# Editing a nanobody against a DUF952 protein

The target is a DUF952 domain-containing protein from sordariomyceta.

Target sequence: MTSSHPPMPPYIYKILPSAPESPMPAALAASDLDRADGFIHTSTASVIPTTSRLFFSAAPALWILKLSTTALARDGARCLWEGPQGCVHVYAADAGLVSLGAANVVDVMRFVRREEEPWEEVFGKEDARAWLVDA

Starting nanobody, numbered sequentially along the chain: DVQLVESGGGLVQPGGSLRLSCAASGDIVHFNLMGWYRQAPGKQRELVATIIFEGITNYADSVKGRFTISRDNAKNTVYLQMNSLRPEDTAVYYCNARTRDRFRGFQEYWGQGTLVTVSS

Predicted structure:
């Protein structure tokens, strides 16, 4: 693929359909899908609503991890623009999976939707927009 | 490419049960979301049930308590156990799956459908 991509933003986001361990440990358990695919699925702030609608419509609650791309890069992770706009795949420096945890997760926010409420409406509210930043 | 193949449809009396299966080709494709939709003659296709890779489920109100969706991630297969069937459950049932392909991004697949008829 020969395309021009924007600089990697300071934050990217991981969608979890279950509450992460709290307080944030050194290493969270990898999601089953990330383990199966061999990389961490993440998103820029701007595509969190669409991604939640398309892939997490069955979930009544989501926990969003805010990840520091600087912290990930410091540990040798490679953040790659793969797939549609706003998709970032995070690869370990070696053959395993990147460990998400206290070293690279800077914040966590829980979002809850009513049955029938689309995720895009939840993420359109002011508190969600203020928290989901790309810059 | 990925193909979804439904099976398990048929004719059953009211109050009976059927189990639908939907098997996907392509062992390198992991589906973020799988589900069942149905379409009765003259009606729009409607959601029946969905399930994410991690096992969280969602059901249409009309089937809650009667239908159970499950999946076997190792086999890329989704099932729908339909109990206490009613004539209004008569429809063609379609398997649906959504995935994020590493190179092509969002992909959505539909099966060709399996007919369920609930009649005396």
């Amino acid at each position: 693929m020969t395309s021009s991509h924007p600089p990697m933003p300071p934050y990217i986001y991981k969608i979890l359909p279950s509450a992460p361990e709290s307080p944030m440990p050194a290493a969270l358990a990898a999601s089953d899908l990330d383990r199966a695919d061999g990389f961490i699925h993440t998103s820029t702030a701007s595509v969190i609503p669409t991604t939640s609608r398309l892939f997490f419509s069955a979930a009544p609650a989501l926990w969003i991890l805010k990840l520091s791309t600087t912290a990930l890069a410091r540990d040798g992770a490679r953040c790659l623009w793969e797939g549609p706009q706003g998709c970032v795949h995070v690869y370990a420096a070696d053959a395993g999976l990147v460990s998400l945890g206290a070293a690279n997760v800077v914040d966590v926010m829980r979002f809850v939707r009513r049955e029938e409420e689309p995720w895009e409406e939840v993420f359109g509210k002011e508190d969600a927009r203020a928290w989901l930043v790309d810059a | 490419d990925v193909q979804l193949v439904e099976s398990g449809g048929g004719l059953v009396q009211p109050g009976g049960s059927l189990r639908l299966s939907c098997a996907a080709s392509g062992d390198i494709v992991h589906f973020n979301l799988m589900g069942w939709y149905r379409q009765a003659p003259g009606k729009q296709r409607e959601l029946v049930a969905t399930i994410i890779f991690e096992g969280i489920t969602n059901y249409a109100d009309s089937v809650k308590g009667r239908f159970t969706i499950s999946r076997d991630n190792a086999k890329n297969t989704v099932y729908l156990q339909m109990n206490s069937l009613r004539p209004e459950d008569t429809a063609v049932y379609y398997c649906n799956a959504r995935t994020r392909d590493r190179f092509r991004g969002f992909q959505e697949y539909w099966g060709q459908g399996t007919l369920v008829t609930v009649s005396s």

All structures and binding outcomes here are computed, and none has been checked by experiment.

## Mutant 1

The template, meaning the best design so far, is initially the starting nanobody. The edits are F to Y at position 53, E to D at 54 and T to S at 99. In CDR2, F53 rests against target D32, L33 and A36, while E54 grazes target S31, D32 and L33. T99, in CDR3, brushes target F55.

Computed binding goes down sharply, and the template stays. The mutant cannot be placed reliably on the target, so its contacts offer no explanation.

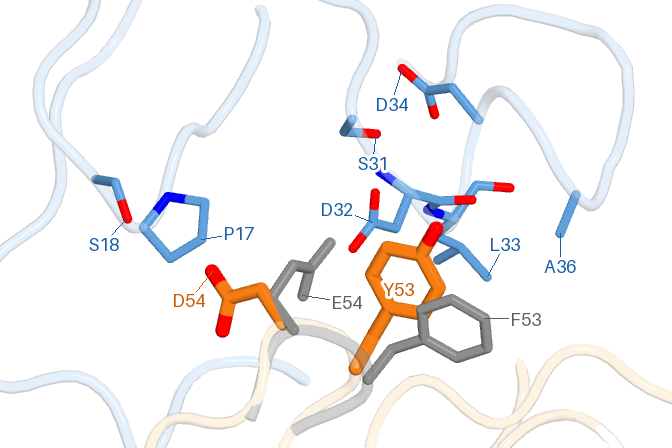
F to Y at 53 and E to D at 54, overlaid on the template's pose near target D32, L33 and A36, with old side chains gray, new ones orange and target residues blue. Dashes in these pictures mark polar contacts in a single prediction; some don't hold up in repeat predictions, and the text doesn't count them.

## Mutant 2

This mutant changes H to F at position 30, T to V at 50 and I to M at 56. H30, in CDR1, lies against target L33 and A36 and hydrogen-bonds to target D37. In CDR2, T50 skims target A58 and I56 leans on target P17.

Predicted binding is greatly reduced, with no dependable pose. Phenylalanine cannot make the histidine's hydrogen bond, which may contribute.

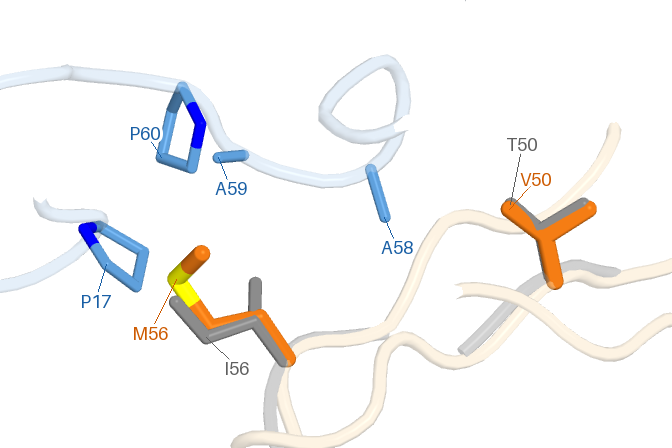
I to M at 56 and T to V at 50, overlaid on the template's pose near target P17 and A58.

## Mutant 3

The edits are T to W at position 50, F to W at 53 and T to S at 99. The threonines lightly touch target A58 and F55, respectively, and F53 covers target D32, L33 and A36.

Together they are predicted to weaken binding severely, and the placement becomes uncertain. Two bulky indole rings may be more than CDR2 can fit against the target.

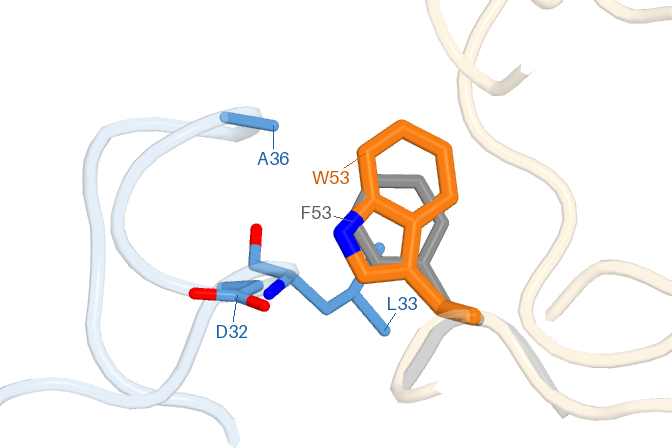
F to W at 53, overlaid on the template's pose beside target D32, L33 and A36.

## Mutant 4

F to Y at position 53 and E to D at 54 now come with D to S at 101. The first two sit beside the target's S31 to A36 stretch, while D101, in CDR3, has no lasting target contact.

Computed binding drops steeply, and no trustworthy pose emerges. The CDR2 pair shared with mutant 1 is a natural suspect.

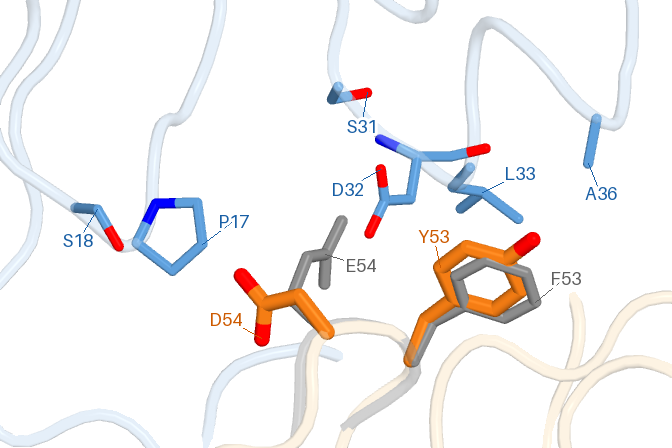
F to Y at 53 and E to D at 54, overlaid on the template's pose near target S31, D32, L33 and A36.

## Mutant 5

The sole edit is E to D at position 54, shortening an acid that just reaches target S31, D32 and L33.

Predicted binding is much reduced, and the pose is unresolved. On this template, removing one methylene is enough, so this edit could account for mutants 1 and 4. The glutamate's light contacts do not explain so large an effect.

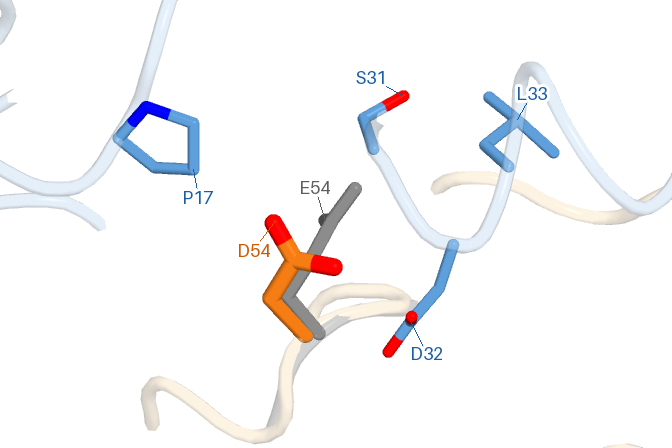
E to D at 54, overlaid on the template's pose beside target S31, D32 and L33.

## Mutant 6

This mutant carries I to V at position 52, R to Q at 98 and T to G at 99. I52 contacts target P17. R98 lies against target F55 and hydrogen-bonds to the backbone of target L54, while T99 grazes target F55.

The set is predicted to diminish binding greatly, leaving no credible placement. Valine may reach the proline less well and glycine may loosen CDR3, but the effects cannot be separated.

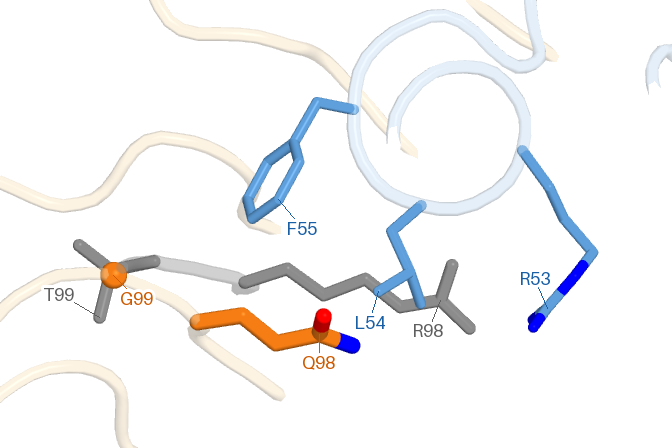
R to Q at 98 and T to G at 99, with target R53, L54 and F55.

## Mutant 7

The edits are F to Y at position 53, E to P at 54 and R to E at 100. F53 and E54 adjoin target D32 and L33, and R100, in CDR3, rests on target F55 and C87.

Computed binding goes far down, without a reliable pose. Proline constrains the CDR2 backbone and the edit at 100 reverses a charge, and either could be involved.

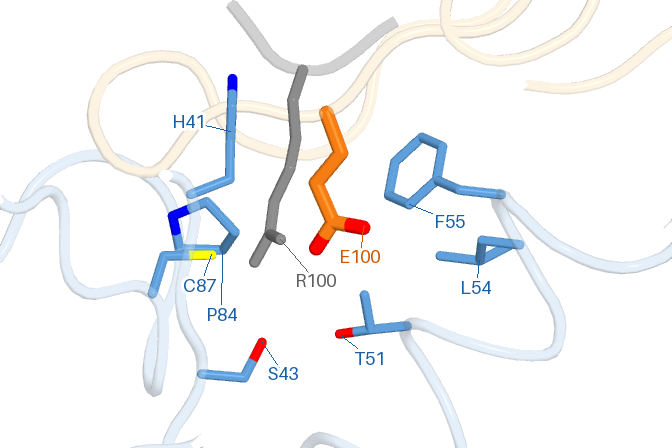
R to E at 100, overlaid on the template's pose near target H41, F55 and C87.

## Mutant 8

The only edit is R to Q at position 102. This CDR3 arginine lies against target F39 and E82, and its backbone hydrogen-bonds to that of target G83.

The edit is predicted to weaken binding drastically, and the placement is lost. Glutamine has the same backbone groups, so the arginine's reach or its positive charge near target E82 probably matters.

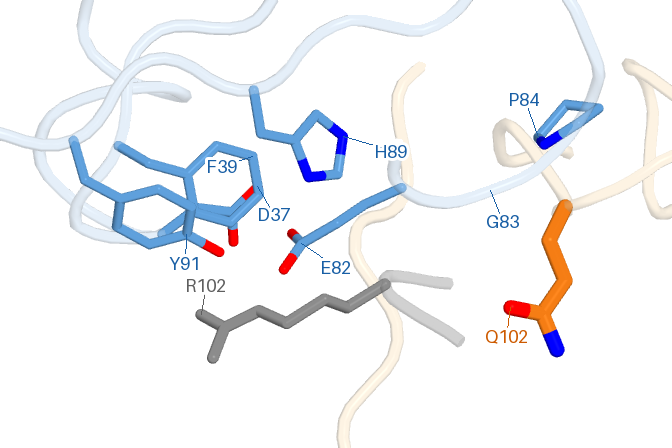
R to Q at 102, overlaid on the template's pose near target F39, E82 and G83.

## Mutant 9

Here the edits are H to N at position 30, T to V at 57 and G to L at 105. H30 hydrogen-bonds to target D37 and touches target L33 and A36. T57, in CDR2, skims target A58, and G105, in CDR3, skims target G83 and P84.

Predicted binding is heavily reduced, and the pose is doubtful. Leucine may crowd a loop that relies on glycine's small size, though that edit is not isolated.

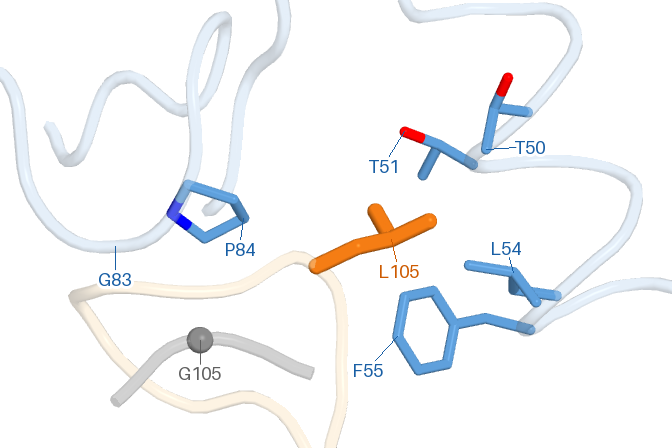
G to L at 105, overlaid on the template's pose near target L54, F55, G83 and P84.

## Mutant 10

The single edit is T to P at position 57, where the threonine makes only glancing contact with target A58.

Computed binding goes up, and this mutant becomes the template. P57 itself has no persistent target contact. Elsewhere, binder L33 gains contact with target F55, binder I52 reaches target F56, and binder E54 hydrogen-bonds to the backbone of target D32. Binder H30 loses target L33, and binder K64 loses its salt bridge to target E115. Proline probably acts indirectly, stiffening CDR2 in a shape that presents its neighbors better.

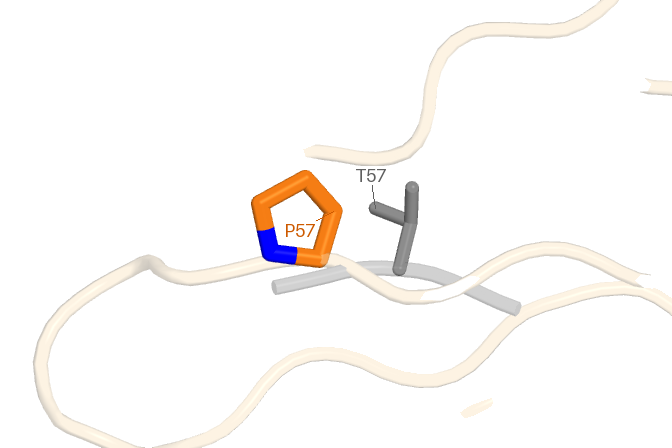
T to P at 57, with no target residue close enough to draw.

## Mutant 11

On the P57 template, the edits are H to R at position 30, E to D at 54 and T to S at 99. H30 touches target A36 and hydrogen-bonds to target D37. E54 now hydrogen-bonds to target S31 and the backbone of target D32 and L33, and T99 brushes target F55.

The combination is predicted to diminish binding markedly, and no stable placement is found. Aspartate at 54 may again suit the surrounding sequence poorly, as in mutant 5.

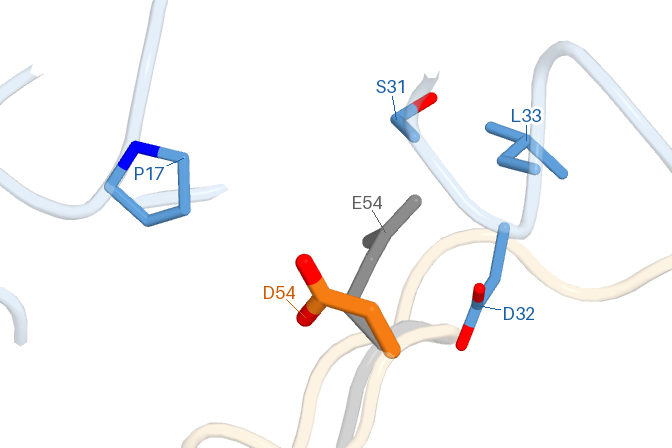
E to D at 54, overlaid on the template's pose beside target S31, D32 and L33.

## Mutant 12

All the edits fall in CDR3: T to S at position 99, R to D at 100 and F to L at 106. T99 grazes target F55. R100 hydrogen-bonds to target T51 and lies against target F55, P84 and C87, while F106 covers target L54 and F55.

Computed binding falls a long way, with the pose undetermined. All three residues border target F55, and shrinking them together may leave this loop fitting poorly.

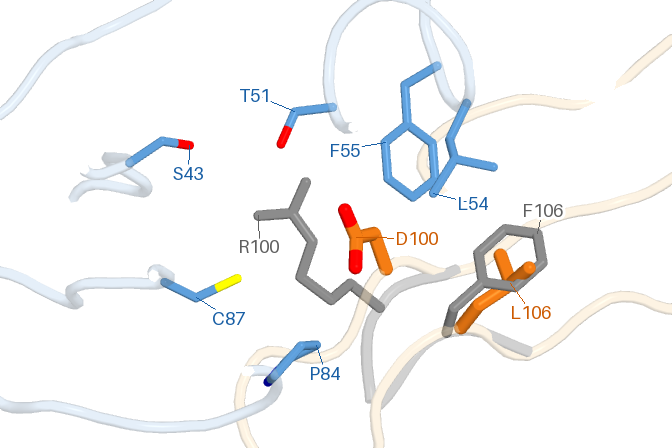
R to D at 100 and F to L at 106, overlaid on the template's pose near target T51, L54, F55 and C87.

## Mutant 13

The edits are T to V at position 50, R to Y at 100 and G to Y at 105. T50 and G105 just reach target A58 and P84, respectively. R100 spans target T51, F55, P84 and C87.

Predicted binding is sharply reduced, and the placement is unreliable. Two new aromatic rings may overcrowd CDR3.

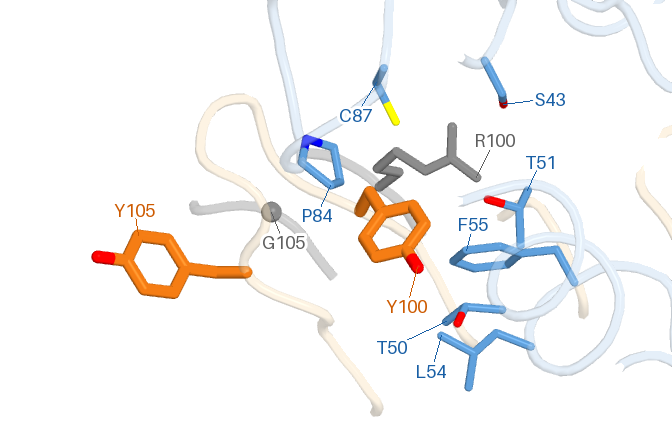
R to Y at 100 and G to Y at 105, with target T51, F55, P84 and C87.

## Mutant 14

This mutant combines L to S at position 33, R to A at 98 and R to D at 100. All three old residues contact target F55. R98 also hydrogen-bonds to the backbone of target L54, and R100 to target T51.

The set is predicted to boost binding greatly, and all three edits pass into the template. S33, in CDR1, stays against target F55, and A98 sits on target L54 and F55. D100 hydrogen-bonds to target H41 and H89 while touching target F55 and C87. In the binder's framework, Y37 gains a hydrogen bond to target S57 and L47 meets target A58. Binder H30 settles against target D37, while binder R102 loses contact with target E82.

A carboxylate is a good partner for histidine hydrogen-bond donors. Since D100 also appears in mutant 12, its value seems to depend on context: smaller residues at 33 and 98 may let the binder seat closely enough to use it. No single edit can take the credit.

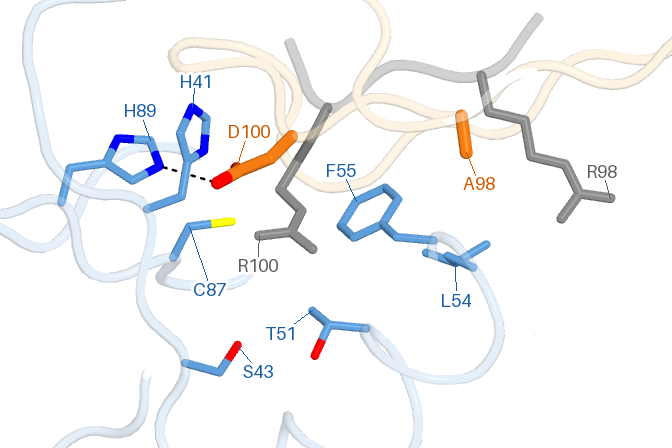
R to D at 100 and R to A at 98, with target H41, L54, F55, C87 and H89.

## Mutant 15

The edits are E to D at position 54, F to L at 103 and F to L at 106. E54 hydrogen-bonds to the backbone of target D32 and L33. F103 skims target G83 and P84, and F106 contacts target V47, T51, L54, F55 and C87.

Predicted binding is improved, and the template takes all three edits. D54 keeps the backbone hydrogen bonds and rests against target S31 and D32, despite sharing the latter's charge. L103 has no lasting target contact. L106 gives up target V47 but keeps the rest and adds target Q85, including a hydrogen bond from its own backbone.

Leucine may let CDR3 settle toward target Q85 while still covering the hydrophobic patch. D54 and L106 both appear in earlier mutants with large predicted losses, so the reworked interface probably accommodates what earlier templates could not.

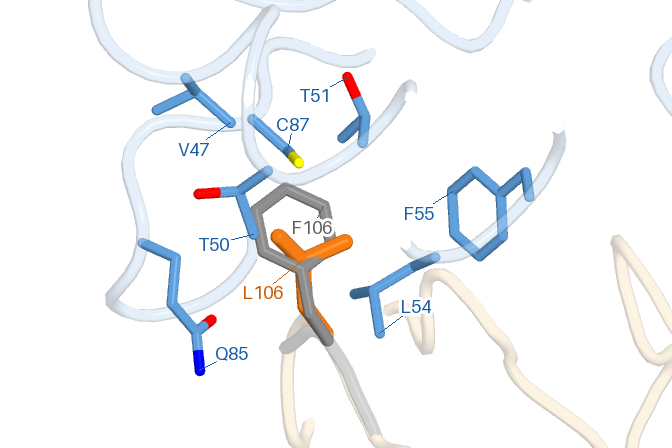
F to L at 106, with target V47, T51, L54, F55, Q85 and C87.

## Mutant 16

The edits are D to E at position 54, D to L at 100 and L to F at 106. D54 binds the backbone of target D32 and L33, D100 hydrogen-bonds to target H41 and H89, and L106 lies among target T51, L54, F55, Q85 and C87.

Computed binding goes down steeply, with no convincing pose, and the template stays. E54 and F106 are both accommodated in mutant 14, so suspicion falls on leucine at 100, whose side chain cannot hydrogen-bond to the histidines.

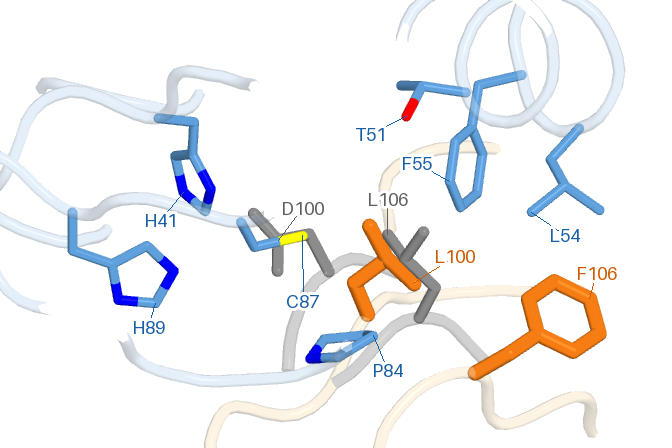
L to F at 106 and D to L at 100, with target H41, L54, F55 and H89.

## Mutant 17

The edits are H to R at position 30, F to Y at 53 and T to S at 99. H30 touches target A36 and hydrogen-bonds to target D37, F53 covers target D32, L33 and A36, and T99 grazes target F55.

Predicted binding is essentially unchanged, so the template is kept. R30 forms a salt bridge with target D37, hydrogen-bonds to the backbone of target A36 and touches target L33. Y53 and S99 keep their predecessors' contacts. The salt bridge brings no evident net gain, perhaps because histidine already satisfies target D37.

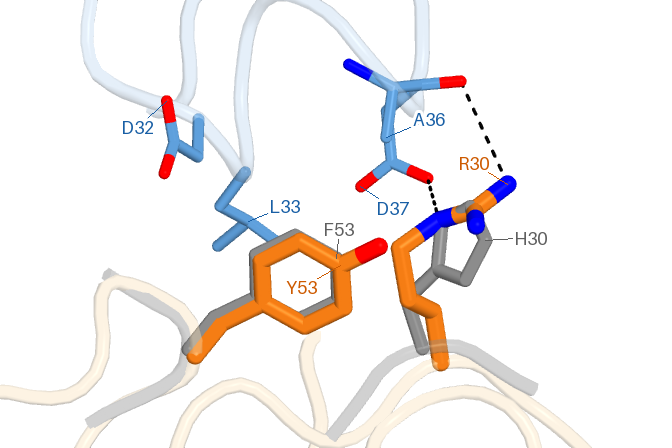
H to R at 30 and F to Y at 53, with target D32, L33, A36 and D37.

## What the predictions favor

The best design is mutant 15, with a confidently modelled interface and predicted binding far above that of the start. It carries S33, D54, P57, A98, D100, L103 and L106.

Final sequence: DVQLVESGGGLVQPGGSLRLSCAASGDIVHFNSMGWYRQAPGKQRELVATIIFDGIPNYADSVKGRFTISRDNAKNTVYLQMNSLRPEDTAVYYCNAATDDRLRGLQEYWGQGTLVTVSS

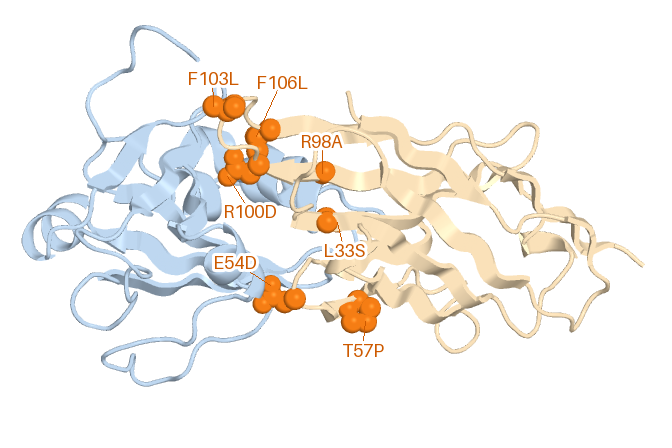
The final complex, with the target pale blue, the binder pale orange and side chains that differ from the start as orange spheres.

The modelled interface centers on target L54 and F55. The predictions favor compact binder residues here, used together: S33, which hydrogen-bonds to the backbone of target F55, A98 and hydrophobic L106. Beside them, a short acid at binder position 100 pairs with target H41 and H89.

Around the target's S31 to D37 stretch, the binder does well with a hydrogen-bond donor at 30, a phenylalanine-sized ring at 53 and an acid at 54 to meet the backbone. Hydrophobic binder I52 and I56 cover target P17, and P57 appears to brace their loop. Binder R102 is again against target E82 in the final model. Further support comes from binder Y37 and L47 at target S57 and A58, and from a salt bridge between binder E108 and target R53.

The predictions argue against glutamine at binder position 102 and, less directly, against leucine at 100, large residues at 105 and paired tryptophans at 50 and 53. They also caution against judging an edit apart from its setting, since D54, D100 and L106 each appear in mutants with large predicted losses as well as in the best design.